An exposed tryptophan, just ahead of a Cys-Gly-Pro-Cys motif, marks the binding site on this target, a thiol-disulfide isomerase from Bacteroidota. The binder is an antibody Fv. All structures and binding effects described here come from computation, and none has been tested in the laboratory.

Target: MKVLLIALSCLWTFTTPVWETDFEKARQTAVNNHHLILLNFSGSDWCGPCIRLKNEFFNNTAFLTFADQQLVLLNADFPRSKKNQLSKEQQKRNDSLADKYNPEGHFPYTLLLDENGKVLKTWEGIPNTTPEGFVDQLKNTFHATGK

Starting binder: VH: EVQLVESGGGLIQPGGSLRLSCVVSGFTVSFHYMSWIRQAPGKGLEWVSVIDQEGGTKYADSVKGRFTISRDSSQNTLYLQMNSLRAEDTAVYYCARDQIRGGAWGQGTLVTVSS VL: DIQMTQSPSPLSASVGDRVTITCQASQDIGYRLNWYQQKPGKAPKLLIHDTDTLQAGVPSRFSGSGSGTDFTFTISSLQPEDIATYYCQQPLDYPYTFGGGTKVEIK

Here is the predicted structure of the unmutated complex.
Amino acid sequence: MKVLLIALSCLWTFTTPVWETDFEKARQTAVNNHHLILLNFSGSDWCGPCIRLKNEFFNNTAFLTFADQQLVLLNADFPRSKKNQLSKEQQKRNDSLADKYNPEGHFPYTLLLDENGKVLKTWEGIPNTTPEGFVDQLKNTFHATGK
Amino acid sequence: EVQLVESGGGLIQPGGSLRLSCVVSGFTVSFHYMSWIRQAPGKGLEWVSVIDQEGGTKYADSVKGRFTISRDSSQNTLYLQMNSLRAEDTAVYYCARDQIRGGAWGQGTLVTVSS
Amino acid sequence: DIQMTQSPSPLSASVGDRVTITCQASQDIGYRLNWYQQKPGKAPKLLIHDTDTLQAGVPSRFSGSGSGTDFTFTISSLQPEDIATYYCQQPLDYPYTFGGGTKVEIK
Repeated sequence: MKVLLIALSCLWTFTTPVWETDFEKARQTAVNNHHLILLNFSGSDWCGPCIRLKNEFFNNTAFLTFADQQLVLLNADFPRSKKNQLSKEQQKRNDSLADKYNPEGHFPYTLLLDENGKVLKTWEGIPNTTPEGFVDQLKNTFHATGK
Repeated sequence: EVQLVESGGGLIQPGGSLRLSCVVSGFTVSFHYMSWIRQAPGKGLEWVSVIDQEGGTKYADSVKGRFTISRDSSQNTLYLQMNSLRAEDTAVYYCARDQIRGGAWGQGTLVTVSS
Repeated sequence: DIQMTQSPSPLSASVGDRVTITCQASQDIGYRLNWYQQKPGKAPKLLIHDTDTLQAGVPSRFSGSGSGTDFTFTISSLQPEDIATYYCQQPLDYPYTFGGGTKVEIK
């Protein structure tokens, strides 16, 4: 029983989608797979609403199913504590994304982009809907891009 | 355009109370950490207090128990309630948006605590 | 609390001079150090965040460097409009703390 549970945990720990941290890699993946990009600006170690958004929306099963099929997930994190400081290179990449997509510095701030980085839809803070309703908004925007 | 406008400063006797206001435009106050910083005449800058997006607060030891930071999201306004004022609280008080990515400061309001 | 020690203060220099201000943190703050400019009668203005990243619209003659506990702010060629007091600040831990300031004057 313990061996089976440990083996299942090790083999199946990757049910959670990978969030990219490099825009050019995310964009190239989106082009290759005909996906859209979901870009999230987060303060992972200080922003309470950011933590709730992740736990309630981005970890929701309906979201994960849709994201696996149709999205490249891109995270631009701005941690505060010393132990969580990003490399200067990563911090500069996140700063460049924020300069372009989040100039007002809202946290959390979520954008749906096409593969060329064009903004299709935005959410400030936690979406004012259910997690399933959020996925419906993603689906509706995806259908509108029908190209 | 981002603007922060402080008001409510003035002359007050020791032991008195005063409430400062900071009206914000160009961004939503509840999406940011918001701080008060003060500068005594001819002196340097001293952080006073912060409020986070969920209403959590922190205070400098020098003001803890006497000052209360709060906000009204419907009016996009930050407040500092100052009680039991002392002469050493004399300063220009600035409201500011959190400096993780961008600093935006108001022009300040002067509080003078004198007999 | 993290103490920030700034030098020199004050500083007199001629137009065109290279100006260097140093800031020392009482403990390792990584790269989390900001530089502010305060002109007389005005609110402080953020020039540089995270050691070396210039805010939009800040002239390239301003620069920053350092890491850990030792940081440097440089004006490569001092201009008359650069007369101000400059503050370093750590935004790592509450209370956020500032250096004592360096008043830069034209001689």

Binder residues carry HC (heavy chain) or LC (light chain), and residues without a prefix belong to the target. Numbering runs sequentially along each chain, not by an antibody scheme. Each step mutates the baseline, the best design so far.

Step 1. LC Tyr31Arg: keep or toss, binding-wise?

Result: Either. Predicted binding is about the same, and the baseline stays. In CDR-L1, the tyrosine lies against Gln85, Leu86, Lys88 and Gln91. Arginine retains the packing on Gln85 and Lys88 and a hydrogen bond to the Leu86 backbone, which may suffice even though nearby hydrogen bonds disappear.

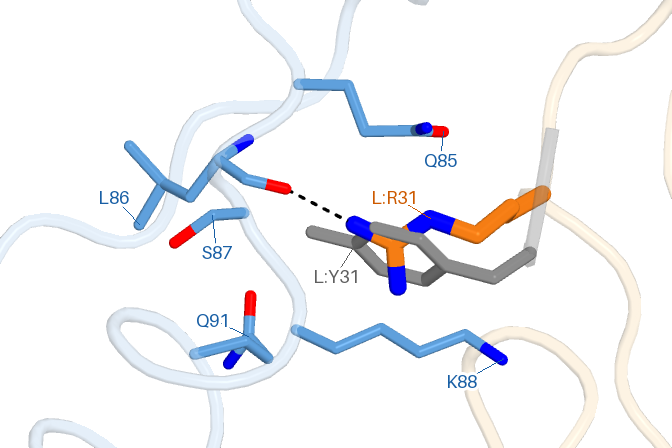
LC Tyr31Arg, with the old side chain gray, the new one orange, and target residues including Gln85, Leu86 and Lys88 blue. Here and below, any dashes link polar atoms that lie close in one sampled model; the discussion ignores those that don't recur across predictions.

Step 2. Briefly, what do LC Asp52Trp and LC Leu92Gln do to binding?

Result: Little, by prediction, so neither is kept. In CDR-L2, tryptophan replaces salt bridges to Lys88 and Lys92 with packing against those lysines. In CDR-L3, glutamine leaves Ser81 but hydrogen-bonds to Gln85 and the Lys82 backbone. Gains and losses may cancel.

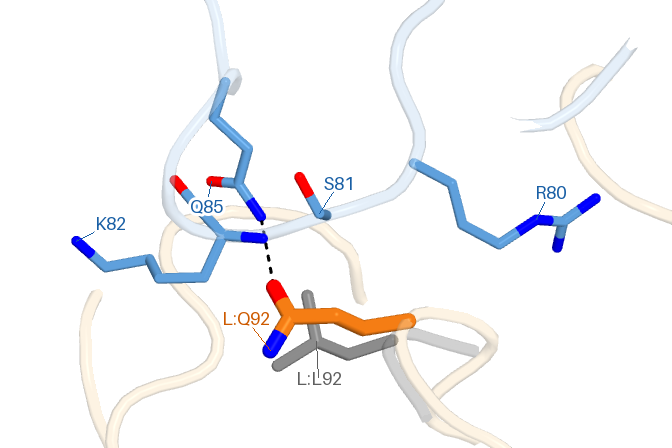
LC Leu92Gln near Ser81, Lys82 and Gln85.

Step 3. Is it true, as a colleague thinks, that LC Asp52Gly with LC Thr53Arg binds more poorly than the baseline?

Result: No, modelled binding is comparable, and the baseline stands. Glycine gives up the salt bridges to Lys88 and Lys92, while arginine, replacing a barely engaged threonine, pairs with Asp95 and Asp99. CDR-L2 seems to trade one charged patch of the target helix for another.

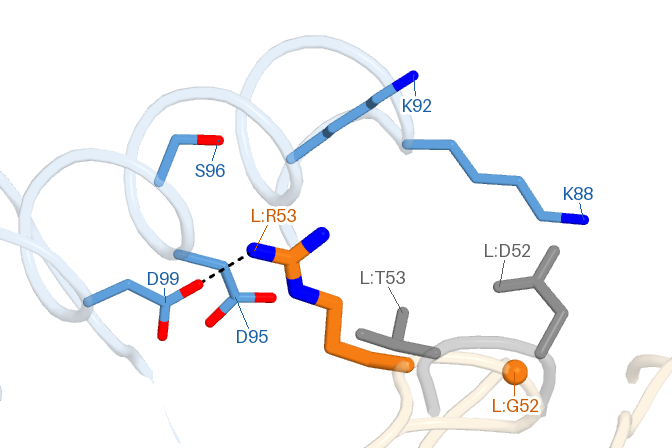
LC Thr53Arg and LC Asp52Gly with Lys88, Lys92, Asp95 and Asp99.

Step 4. At a best estimate, do HC Arg101Thr and LC Asp28Ala strengthen, weaken or preserve binding?

Result: They weaken it greatly, by this estimate, and are dropped. The CDR-H3 arginine rests against Phe78, Asp95 and Ala98 and forms salt bridges with Asp95 and Asp99, whereas threonine meets only Phe107. Alanine in CDR-L1 loses the packing and salt bridge with Lys82. Either mutation, or both, could be responsible.

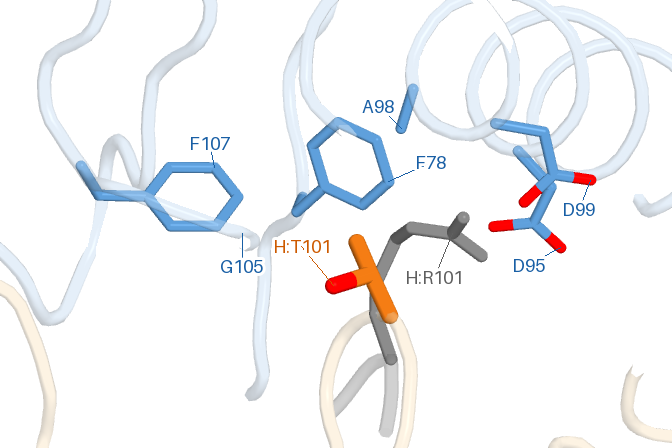
HC Arg101Thr among Phe78, Asp95, Ala98, Asp99 and Phe107.

Step 5. LC Thr53Ser: keep or toss?

Result: Keep; predicted binding improves, making this the new baseline. Both side chains only graze Lys88, Lys92 and Asp95, and serine, a methyl group smaller, also brushes Gln91. HC His32 loses its hydrogen bond to the Glu104 backbone. These contacts do not explain the gain.

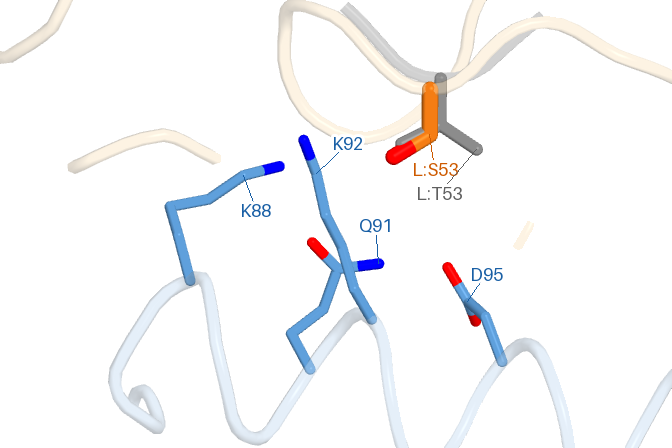
LC Thr53Ser beside Lys88, Gln91, Lys92 and Asp95.

Step 6. In brief, how do HC Tyr33Asp, LC Gly30Thr and LC Tyr96Leu affect binding?

Result: They impair it in the model, so the baseline stays. Aspartate in CDR-H1 gains a salt bridge to Arg80 but loses the hydrogen bond to the Trp46 backbone, and leucine gives up a hydrogen bond to Arg80. Threonine reaches Lys82, while its neighbours LC Ile29 and LC Tyr31 lose their backbone bonds to Gln85. A disturbed CDR-L1 is one possible cause.

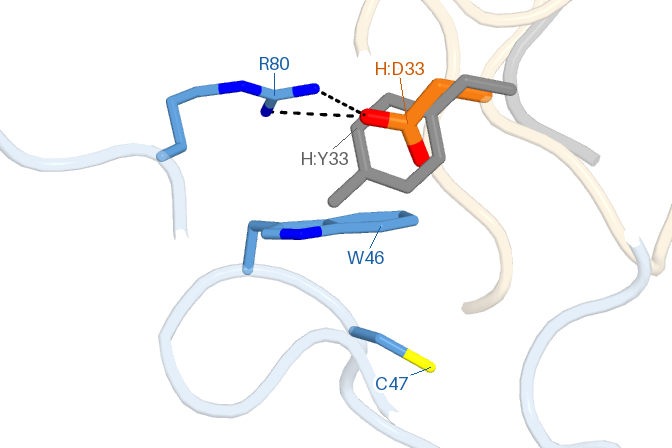
HC Tyr33Asp with Trp46, Cys47 and Arg80.

Step 7. A colleague expects poorer binding from HC Glu54Asp, HC Gln99Ser and LC Tyr96Leu together. Does the prediction agree?

Result: No, predicted binding is stronger, and all three join the baseline. In CDR-H2, glutamate lies against Gly48 and Pro49; the shorter aspartate keeps Pro49 and recovers the Arg52 salt bridge seen in the starting design. Serine replaces a glutamine that hardly met the target, and leucine again forfeits the Arg80 hydrogen bond. The salt bridge plausibly helps, though no mutation is tested alone.

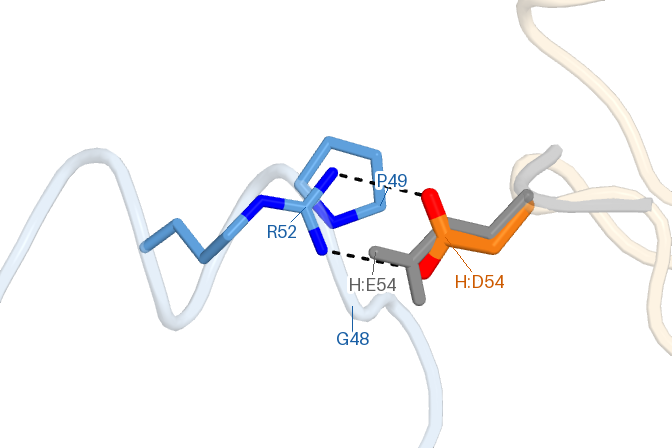
HC Glu54Asp near Gly48, Pro49 and Arg52.

Step 8. Would you estimate that LC Gly30Ser, LC Leu92Met and LC Tyr94Asp strengthen, weaken or preserve binding?

Result: They weaken it sharply, by this estimate, and are discarded. Locally, serine gains a hydrogen bond to Gln85, methionine keeps the Lys82 contact, and aspartate pairs with Arg80, which tyrosine only skimmed. However, HC Thr28, HC His32 and HC Tyr33 lose hydrogen bonds to His106, Glu104 and Trp46, respectively, suggesting that the whole Fv sits less well.

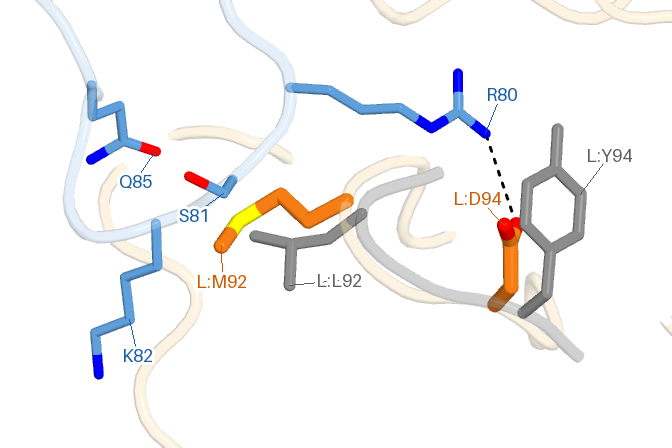
LC Leu92Met and LC Tyr94Asp with Arg80, Ser81, Lys82 and Gln85.

Step 9. HC His32Phe: keep or toss, as far as binding goes?

Result: Either. Computed binding hardly moves, and histidine stays. Phenylalanine cannot make histidine's hydrogen bonds to the backbone of Glu104 and Gly105, but it still covers Gly105 and His106. A ring against this loop may be enough.

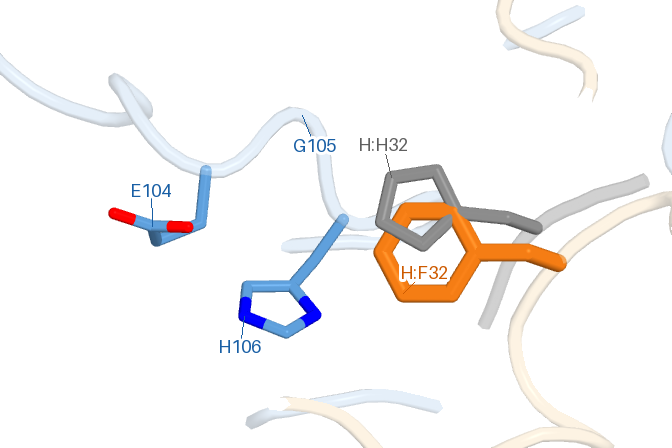
HC His32Phe beside Glu104, Gly105 and His106.

Step 10. Briefly, what happens to binding with HC Arg97Thr and HC Ile100Pro?

Result: It is predicted to improve, and both CDR-H3 mutations enter the baseline. The arginine by now scarcely reaches Glu104, and threonine makes no lasting contact. Proline sits against Trp46 and Phe78, where isoleucine met Phe78 and Arg80. Elsewhere, HC Phe27 settles on Glu104, HC Asp98 pairs with Arg80, LC Ser53 hydrogen-bonds to Gln91, and LC Asp50 no longer crowds the like-charged Asp95. Proline may suit the aromatic patch and stiffen the loop, but the credit belongs to the pair.

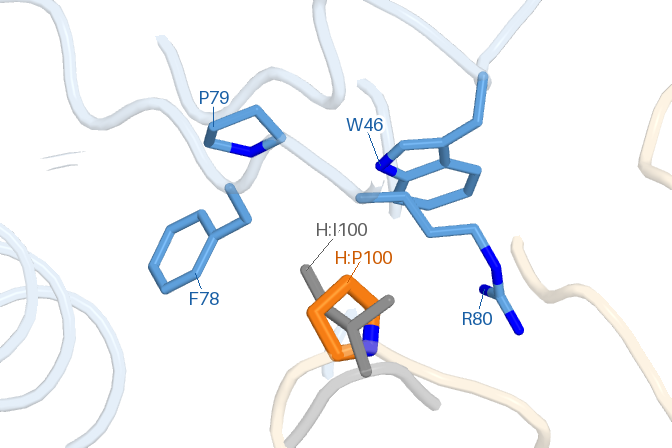
HC Ile100Pro with Trp46, Phe78, Pro79 and Arg80.

Step 11. Does HC Tyr33Ile bind more poorly than the baseline, as a colleague suspects?

Result: No, predicted binding is similar, and tyrosine remains. Isoleucine loses the hydrogen bond to the Trp46 backbone but still leans on that residue, so nonpolar contact appears to matter more than the hydroxyl.

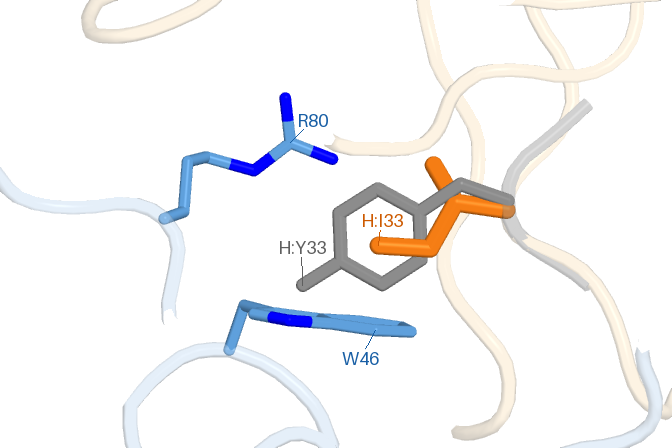
HC Tyr33Ile next to Trp46 and Arg80.

Step 12. What is the best estimate for HC Gly26Asp: stronger, weaker or preserved binding?

Result: Preserved, by this estimate, with no change of baseline. Both residues lie at the fringe of the interface, barely within reach of Glu104, so the added charge probably has little to act on.

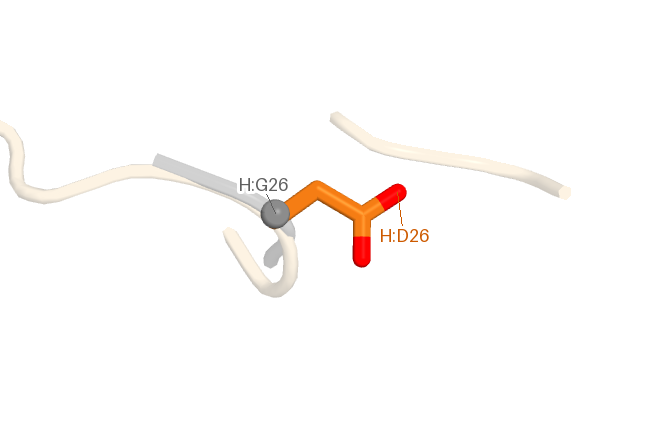
HC Gly26Asp, with no target residue near enough to be drawn.

Step 13. LC Asp50Glu: keep or toss?

Result: Either. Modelled binding is essentially unaffected, and aspartate stays. Both acids rest against Gln91 and hydrogen-bond to Lys88 through their own backbone, which may explain why the extra length matters little.

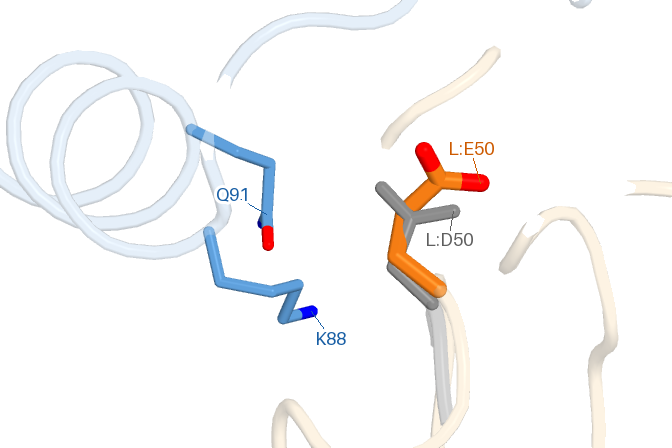
LC Asp50Glu beside Lys88 and Gln91.

Step 14. In short, what do HC Phe31Asn, HC His32Phe and LC Pro91Thr do to binding?

Result: They impair it severely in the prediction, and none is kept. HC Phe31 spreads across His106, Glu124 and Gly125 and bonds backbone to backbone with Phe107; asparagine offers just a hydrogen bond to Glu124. HC His32Phe again sheds its hydrogen bonds, and LC Pro91Thr loses a backbone bond to Arg80. Since HC His32Phe alone was tolerated on an earlier baseline, suspicion falls on the other two, especially the loss of the ring.

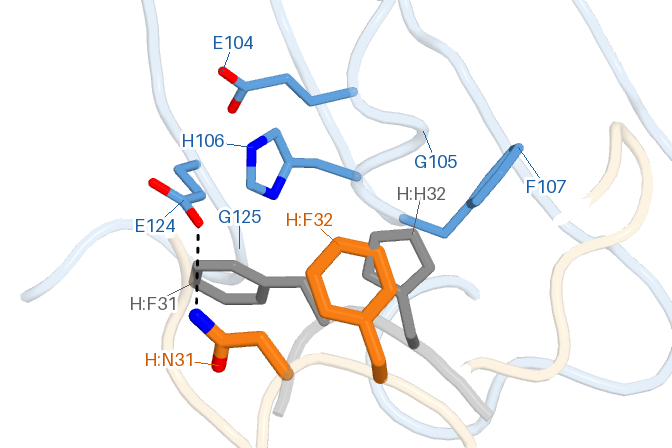
HC Phe31Asn and HC His32Phe with Gly105, His106, Phe107, Glu124 and Gly125.

Step 15. A colleague thinks HC Gly26Ser with HC Tyr33Phe binds more poorly than the baseline. Is that so?

Result: No, computed binding is comparable, and the baseline holds. Serine, like glycine, only brushes Glu104. Phenylalanine keeps the packing on Trp46 without the hydrogen bond, again suggesting that the hydroxyl is dispensable.

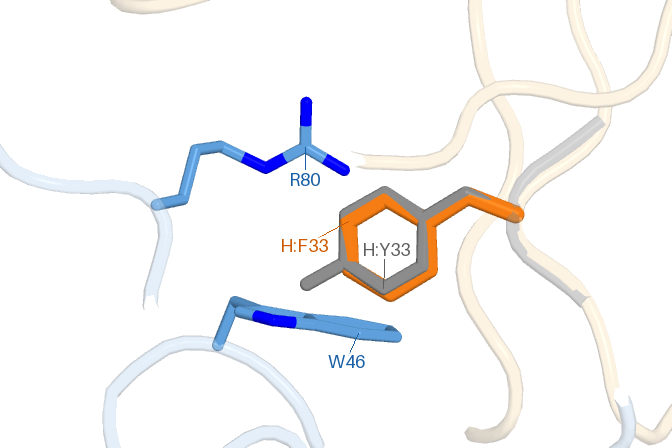
HC Tyr33Phe near Trp46 and Arg80.

Step 16. By your best estimate, does HC Arg101His strengthen, weaken or preserve binding?

Result: It preserves it, by this estimate, and arginine stays. Histidine loses the salt bridges to Asp95 and Asp99 yet remains against Phe78 and Ala98. The drop in step 4 therefore more likely reflects the loss of that packing, of LC Asp28, or of both.

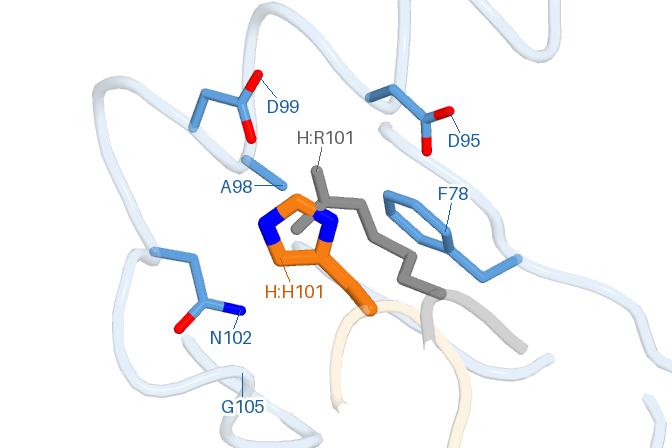
HC Arg101His among Phe78, Asp95, Ala98 and Asp99.

The best design overall is the baseline from step 10. It carries HC Glu54Asp, HC Arg97Thr, HC Gln99Ser, HC Ile100Pro, LC Thr53Ser and LC Tyr96Leu. Its interface is modelled with confidence, and it is predicted to bind far better than the starting binder.

Final binder: VH: EVQLVESGGGLIQPGGSLRLSCVVSGFTVSFHYMSWIRQAPGKGLEWVSVIDQDGGTKYADSVKGRFTISRDSSQNTLYLQMNSLRAEDTAVYYCATDSPRGGAWGQGTLVTVSS VL: DIQMTQSPSPLSASVGDRVTITCQASQDIGYRLNWYQQKPGKAPKLLIHDTDSLQAGVPSRFSGSGSGTDFTFTISSLQPEDIATYYCQQPLDYPLTFGGGTKVEIK

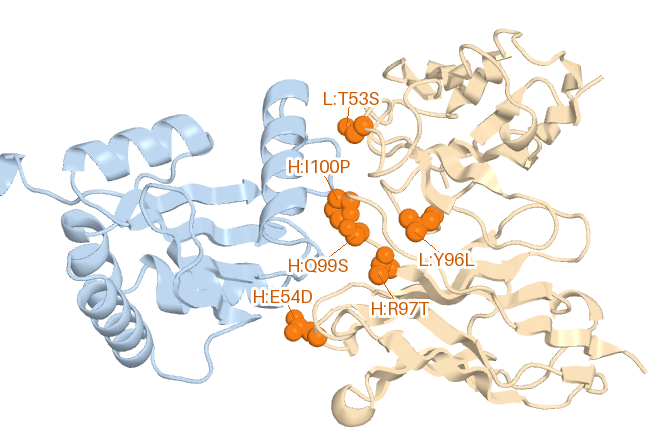
The final complex, with the target pale blue, the binder pale orange, and side chains that differ from the start as orange spheres.

What, then, does this target want from a binder? The predictions favor close packing by the heavy chain: an aromatic ring at HC 31 over His106 and Glu124, a ring at HC 32 against Gly105, and a bulky hydrophobic residue at HC 33 on Trp46. In CDR-H3 they favor proline at HC 100, together with threonine at HC 97, and a side chain at HC 101 that reaches Phe78 and Ala98, as arginine and histidine both do.

Around this core, the favored design sets acids at HC 54, HC 98 and LC 28 opposite Arg52, Arg80 and Lys82, respectively, and a small serine at LC 53 by Gln91. HC 26, LC 31 and LC 50 tolerate the replacements tried, as does LC 52 alongside a second mutation.

The predictions argue against stripping the packing from HC 31 or HC 101, and against combinations that enlarge LC Gly30 while swapping a tyrosine at HC 33 or LC 94 for aspartate, although each warning rests on mutations made in groups. In these models, a new salt bridge to Arg80 is no assurance of better binding when hydrogen bonds elsewhere are lost.